Client: What is the target, and where is its binding site?

Consultant: It is the ribonuclease VapC from Verrucomicrobiota. The site takes in a strand with its neighbouring loops, some helix residues and the start of the chain.

Client: The target sequence is: MSKDLLLDTSVVIGHLRGSIDVLALANHQEELFLPLVALGELYKGALASNRPEHNRREIDDFLLIAGLLHPDSATADAYAYISVQLKCKGVPIPENDIWIAAVALECNMPLATRDAHFRKVDGLELIFW

The starting nanobody sequence is: QVQLQESGGGLVQPGGSLRLSCAASGSVKTIFVMGWYRQVPGKERELVATINNDGTTDFADSARGRFTISRGNAKNTVYLQMNNLKPEDTAVYYCWSKRLGLRGKETWGQGTQVTVSS

In silico complex, binder last:
């Protein structure tokens, strides 16, 4: 059974720069989702770039093909679980990555990423692109 | 994946009322809109009512004024309150959802029978 995919910041950057084609890599029956935290990282990158308005428009156009997911209390529960798990293991990852993983676990959704940090999160299904 | 489970169908006399429930499970955060369709044997499913994730509702003409649709506290249960039921409301009622994203992938419940008969 095909599953919907959660995308992280690294995958969207790769898509916008042309190094990967998210639509070609995804099964056409899968829906694509982007967590709000990843959108924040993309907007931050656009503001810091030499073409902030152009890069913002490209990000906004990407939201035409990916559904935006907002955190809620169920996301916070998953975040807390992952945070304690990683602390007990002594293998921290960046805070934004914990929030992205929380959405993936909450939704039982594979995470498409280029970032090996996510291997440290137990129970997370990963697809490296 | 999203799964949908209906309940609340049954036999009711004309003029009566019935409330259908639909519980969504799985990746419920991805749902954009939920609602109800109904199907009379030999005919295509037809829309009855929808409720978006922002609370906006819509109704088919045949349901407007007699039916209401609402969402439970956790937003993953949807209710269809059916009042002043008529024999022509007899059908299998299906819970339905559409997800966020480009493809708008749909999910259907198994259906619950509503029979309006004296």
């Amino acid at each position: 059974m095909s599953k919907d995919l959660l995308l992280d910041t690294s995958v969207v950057i790769g898509h916008l720069r042309g190094s990967i084609d998210v639509l070609a890599l995804a099964n056409h029956q899968e829906e694509l989702f982007l967590p709000l935290v990843a959108l924040g990282e993309l907007y931050k990158g656009a503001l810091a770039s030499n073409r902030p308005e152009h890069n913002r428009r490209e990000i906004d156009d990407f939201l035409l093909i990916a559904g935006l997911l907002h955190p809620d209390s169920a996301t916070a529960d998953a975040y807390a679980y992952i945070s304690v798990q990683l602390k007990c293991k002594g293998v921290p990852i960046p805070e934004n990555d914990i929030w992205i993983a929380a959405v993936a676990l909450e939704c039982n959704m594979p995470l498409a990423t280029r970032d090996a940090h996510f291997r440290k999160v137990d129970g997370l299904e990963l697809i490296f692109w | 994946q999203v799964q949908l489970q209906e309940s609340g169908g049954g036999l009711v006399q004309p003029g009566g009322s019935l409330r259908l429930s639909c519980a969504a499970s799985g990746s419920v955060k991805t749902i954009f809109v939920m609602g109800w369709y109904r199907q009379v044997p030999g005919k295509e499913r037809e829309l009855v009512a929808t409720i978006n994730n922002d609370g906006t509702t819509d109704f088919a003409d045949s349901a407007r004024g007699r039916f209401t649709i609402s969402r439970g506290n956790a937003k993953n249960t949807v209710y269809l309150q059916m009042n002043n039921l008529k024999p022509e409301d007899t059908a299998v009622y299906y819970c339905w959802s559409k997800r966020l994203g480009l493809r708008g992938k749909e999910t259907w419940g198994q259906g619950t029978q509503v029979t309006v008969s004296s």

How do they meet?

Consultant: The binder's CDR1 lies by target Phe33, Leu69 and Cys107, while its CDR3 runs past target Glu31. Numbering is sequential along each chain, with no antibody scheme. All structures and outcomes here are computed predictions, and none comes from an assay. Each trial is compared with the parent, the best design so far.

Client: Does the binder replacement Gly101Asn tend to improve or spoil binding?

Consultant: It is predicted to spoil it badly, leaving no reliable pose. In the parent, this CDR3 glycine just grazes target Glu31 and Gly67. The loop may have no room for a side chain there, or may need a backbone shape that glycine adopts easily.

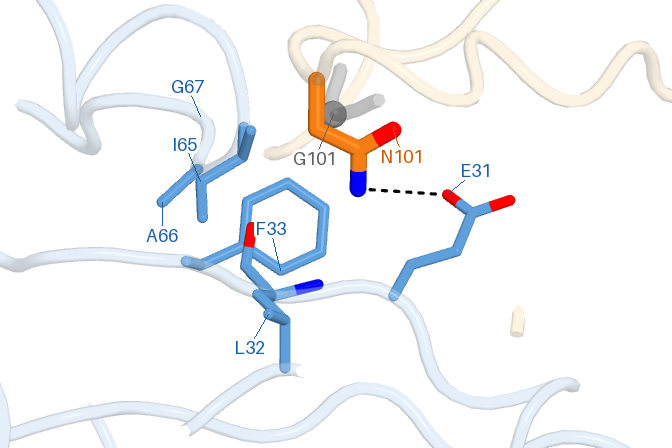
Gly101Asn near target Glu31 and Gly67, with the old side chain gray, the new one orange and target residues blue. The close-ups each come from a single predicted structure, whose polar contacts are dashed; the description keeps to bonds found in a majority of the models.

Client: With Leu100Ser and Arg103Ser, how does the binder compare with the parent?

Consultant: It is predicted to bind far worse, and its position becomes uncertain. Binder Leu100 lightly touches target Phe33 and Gly67 to Leu69, while Arg103 lies along target His28 to Glu31, hydrogen bonding to the backbone. Two serines probably cover too little surface, though their effects cannot be separated.

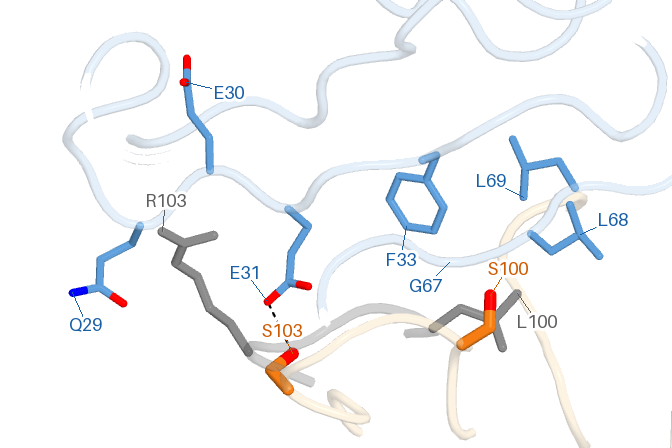
Leu100Ser and Arg103Ser, with target Gln29 to Glu31 and Gly67 to Leu69.

Client: Do Ser27Gly and Lys29Ser improve binding, or are they a liability?

Consultant: They are a serious predicted liability, with no dependable pose. In the parent's CDR1, Ser27 rests on target Cys107. Lys29 lies against target Leu69, bonds to the His70 backbone and forms salt bridges with Asp72 and Glu106. Losing that charge pairing is a plausible cause, but both residues change at once.

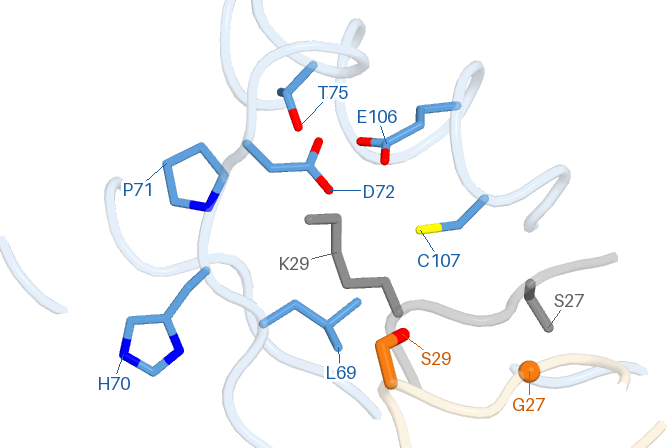
Ser27Gly and Lys29Ser, with target Leu69, Asp72, Glu106 and Cys107.

Client: Do Ser27Asn and Arg103Ile help or harm?

Consultant: They are predicted to help, and this design becomes the parent. Binder Asn27 stays against target Cys107, and its longer amide side chain adds a hydrogen bond to that residue's backbone. Ile103 gives up arginine's bonds to the target His28 and Glu30 backbone, but still covers Gln29 to Glu31 and keeps its own backbone bond to Glu31. Binder Thr30 and Lys105 each lose some packing. Either replacement could account for the gain.

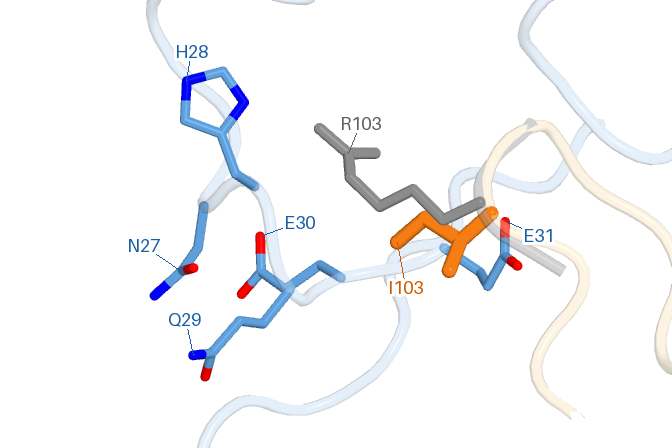
Arg103Ile beside target Gln29, Glu30 and Glu31.

Client: How does Arg99Ser compare with this parent?

Consultant: It binds better in the prediction and is carried forward. Binder Arg99 loses its salt bridge with target Asp4, and serine only brushes target Glu31 and Phe33. However, binder Lys105 now pairs with Asp4, and also lies against target Gln29 and bonds to its backbone. Removing the arginine seems to let a better placed positive charge take over.

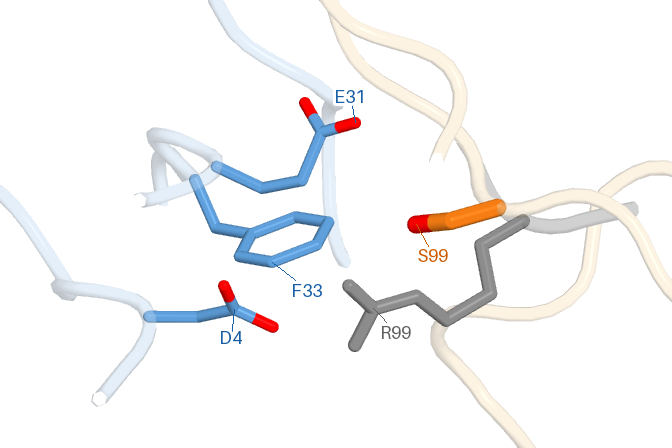
Arg99Ser near target Asp4, Glu31 and Phe33.

Client: Is Asn27Tyr an improvement or a liability?

Consultant: It is a predicted liability. Tyrosine touches target Cys107 and Asn108, but trades the backbone hydrogen bond at Cys107 for one at Asn108. Binder Lys105 also stops packing against target Gln29. The larger ring may shift the fit unfavorably despite its extra reach.

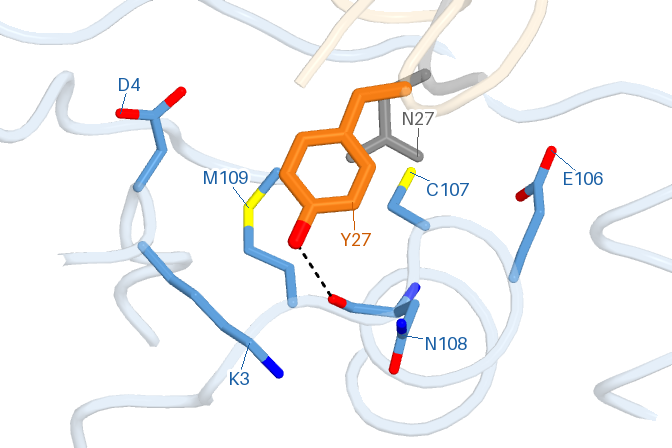
Asn27Tyr beside target Cys107 and Asn108.

Client: Does Leu100Arg tend to improve or spoil binding?

Consultant: It seems to do neither in the prediction, so the parent stays. Like leucine, arginine only skims target Glu31, Phe33 and Gly67 to Leu69. Binder Ser99 gains a hydrogen bond to target Glu31, while Leu102 loses one. Position 100 apparently tolerates a long, charged side chain.

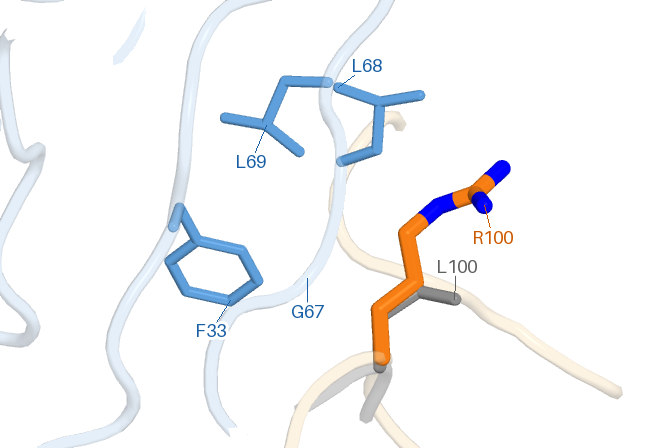
Leu100Arg beside target Phe33 and Gly67 to Leu69.

Client: Where do Leu102Met and Gly104Arg leave the binder?

Consultant: Far below the parent in predicted binding. Met102 still rests on target Ile65 but lacks leucine's backbone bond to Glu31, whereas Arg104 keeps glycine's and adds nothing. Binder Asn27 loses its bond to target Cys107, and Ile103 and Lys105 lose some packing. The disturbance thus reaches both loops, though either replacement could be responsible.

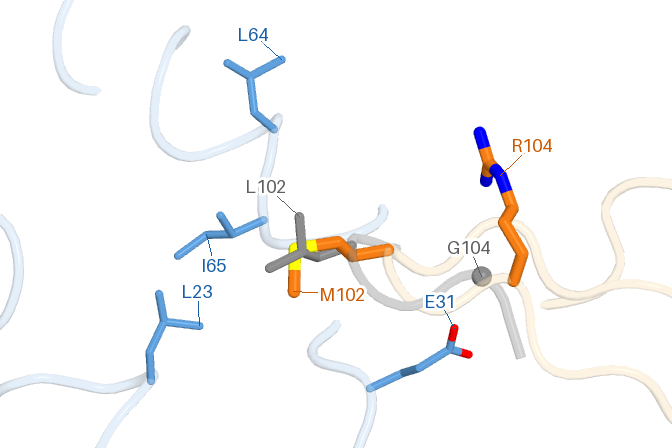
Leu102Met and Gly104Arg, with target Glu31, Leu64 and Ile65.

Client: Are Ser99Thr and Leu100Tyr a gain or a liability?

Consultant: A liability, by the prediction. Thr99 grazes target Glu31 but no longer Phe33. Tyr100 settles on target Gly67 in place of leucine's broad, light contact, and binder Lys105 loses its packing on target Gln29. Added branching or ring bulk may nudge CDR3 out of position.

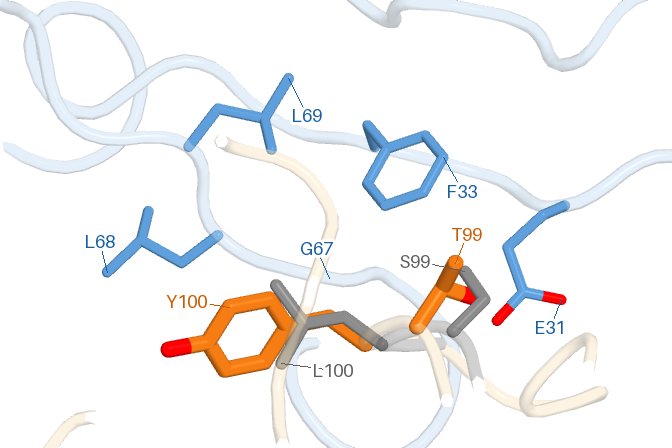
Ser99Thr and Leu100Tyr, with target Glu31, Phe33 and Gly67.

Client: What do Thr30Tyr and Ser99Gly do to binding?

Consultant: They are expected to spoil it severely, and no convincing pose emerges. The parent's Thr30 sits against target Phe33, which Ser99 also brushes. Tyrosine might crowd that ring, or glycine might loosen CDR3, and this trial cannot tell which.

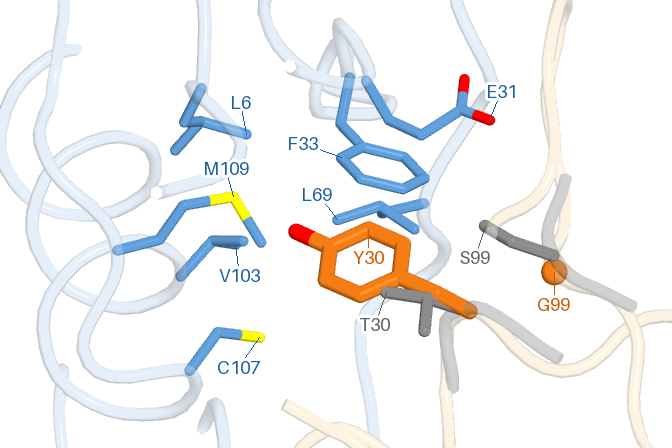
Thr30Tyr and Ser99Gly laid onto the parent's pose, near target Glu31, Phe33 and Leu69.

Client: How does a binder with Leu100Pro and Ile103Arg compare?

Consultant: It is predicted to bind far worse. Pro100 presses on target Phe33 and Gly67, and Arg103 regains its bonds to the target His28 and Glu30 backbone. Yet binder positions 102 to 104 all lose their backbone bonds to target Glu31, and Leu102 leaves target Ile65 and bonds to the Leu64 backbone. Since arginine coexists with the Glu31 bonds in the starting design, proline's rigid backbone is the likelier cause of the rearrangement.

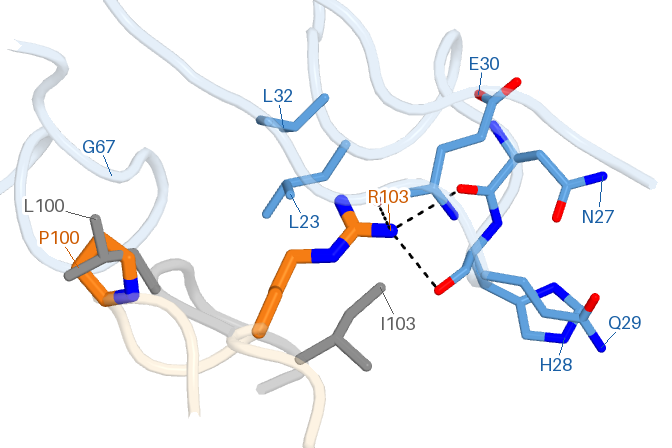
Leu100Pro and Ile103Arg, with target His28, Glu30 and Gly67.

Client: Does Gly101Tyr improve binding, or is it a liability?

Consultant: It is a major predicted liability, leaving the pose unresolved. As with asparagine, a side chain replaces the glycine that skims target Glu31 and Gly67. Two quite different residues faring so poorly suggests that this spot needs glycine's small size or backbone freedom.

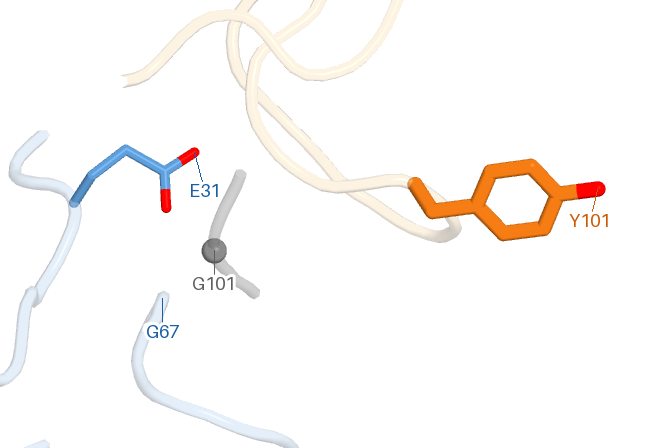
Gly101Tyr laid onto the parent's pose, beside target Glu31 and Gly67.

Client: Do Ser99Trp and Lys105Asn tend to improve or spoil it?

Consultant: They spoil predicted binding greatly, with no trustworthy pose. Asparagine cannot reproduce binder Lys105's salt bridge with target Asp4 and may be too short to reach target Gln29. Tryptophan adds considerable bulk near target Glu31 and Phe33. Either could matter.

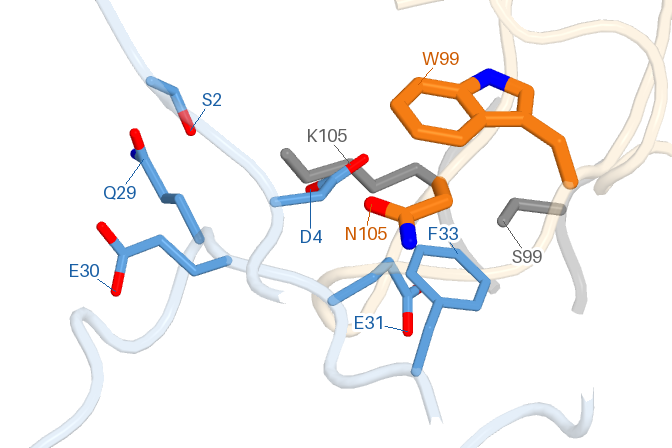
Ser99Trp and Lys105Asn laid onto the parent's pose, near target Asp4, Gln29, Glu31 and Phe33.

Client: How do Asn27Val and Ser99Ala compare with the parent?

Consultant: Modelled binding is far worse. Valine still touches target Cys107, but its side chain cannot hydrogen bond. Alanine loses serine's light contact with target Glu31 and Phe33. Both replacements remove a polar group, so the blame cannot be assigned to one.

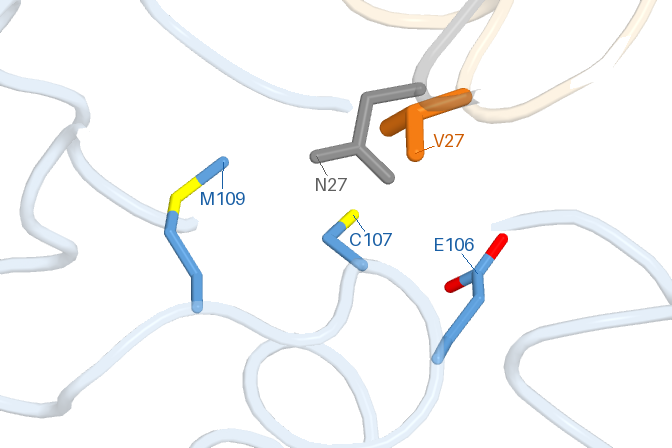
Asn27Val beside target Glu106, Cys107 and Met109.

Client: Are Leu100Arg and Gly104Asp helpful or a liability?

Consultant: They are a large predicted liability, and the binder has no settled pose. Leu100Arg alone is neutral, which points to Gly104Asp. The parent's Gly104 bonds through its backbone to target Glu31, so aspartate would bring a negative charge close to another and might also restrict the loop.

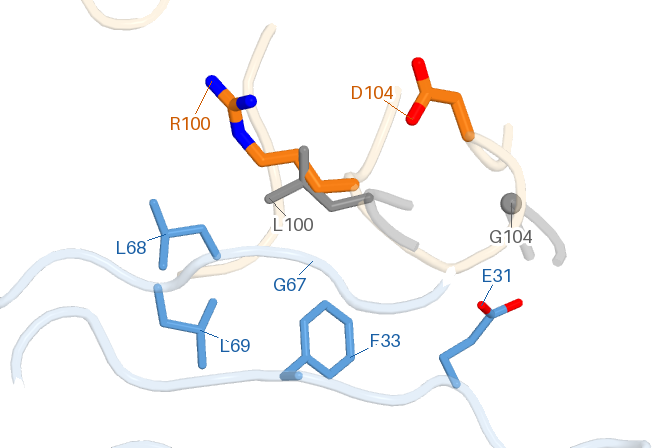
Leu100Arg and Gly104Asp, with target Glu31, Phe33 and Gly67 to Leu69.

Client: Do Lys29Met and Gly104His improve or spoil binding?

Consultant: They are predicted to spoil it badly, again without a reliable pose. Methionine is about as long as lysine but cannot form its salt bridges with target Asp72 and Glu106. Histidine adds a ring where binder Gly104 meets target Glu31. Both are plausible causes.

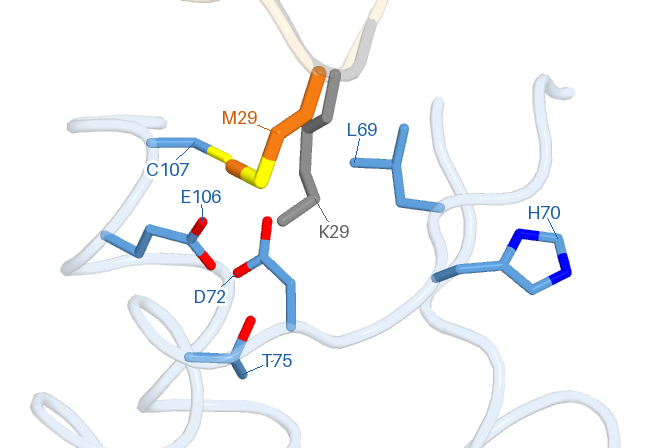
Lys29Met laid onto the parent's pose, near target Leu69, Asp72 and Glu106.

Client: Following Asn52Ser and Leu100Lys, how does the binder compare?

Consultant: It is predicted to bind better, and both replacements are kept. Position 52, in CDR2, has no lasting target contact with either residue. Lys100 turns leucine's glancing contact into a hydrogen bond with the target Leu68 backbone, which arginine does not make. That bond is the visible explanation, although an indirect contribution from Ser52 remains possible.

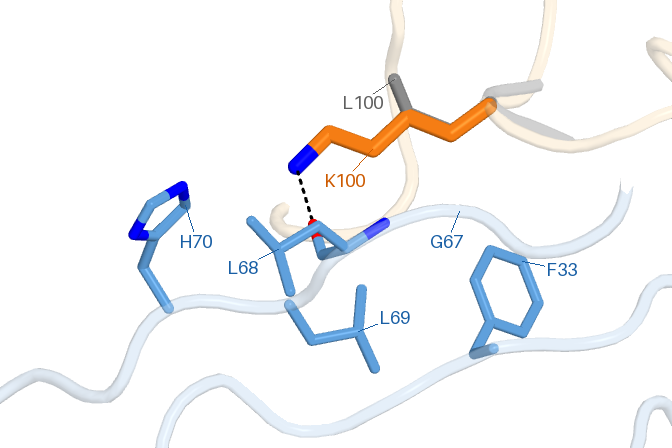
Leu100Lys beside target Gly67, Leu68 and Leu69.

Client: Which design is best overall?

Consultant: That last one, which carries Ser27Asn, Asn52Ser, Arg99Ser, Leu100Lys and Arg103Ile. Its predicted binding is far better than the starting design's, and its modelled interface is confident.

Its sequence is: QVQLQESGGGLVQPGGSLRLSCAASGNVKTIFVMGWYRQVPGKERELVATISNDGTTDFADSARGRFTISRGNAKNTVYLQMNNLKPEDTAVYYCWSKSKGLIGKETWGQGTQVTVSS

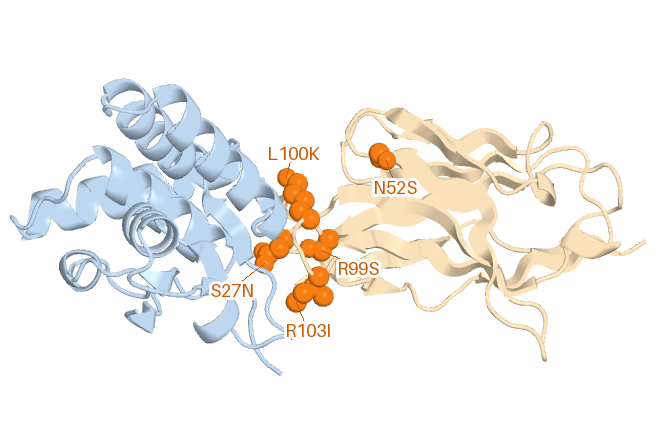
The whole final complex, with the target pale blue, the binder pale orange and side chains that differ from the start as orange spheres.

Client: So what does this target want from a binder?

Consultant: The predictions favor two gripping loops. In CDR1, they favor an amide at 27 that bonds to the target Cys107 backbone, lysine at 29 for target Asp72 and Glu106, and a compact threonine at 30 against target Phe33.

In CDR3, they favor backbone bonds from positions 102 to 104 to target Glu31, with Leu102 on target Ile65 and Ile103 along target Gln29 to Glu31. Serine at 99 appears to let Lys105 pair with target Asp4, and lysine at 100 reaches the target Leu68 backbone.

They argue against replacing binder Gly101, adding bulk or negative charge at 104, removing the charge at 29 or 105, and placing proline at 100 or aromatic rings at 27, 30, 99 or 100. The evidence is most direct at 101 and for tyrosine at 27, since the other warnings rest on paired replacements.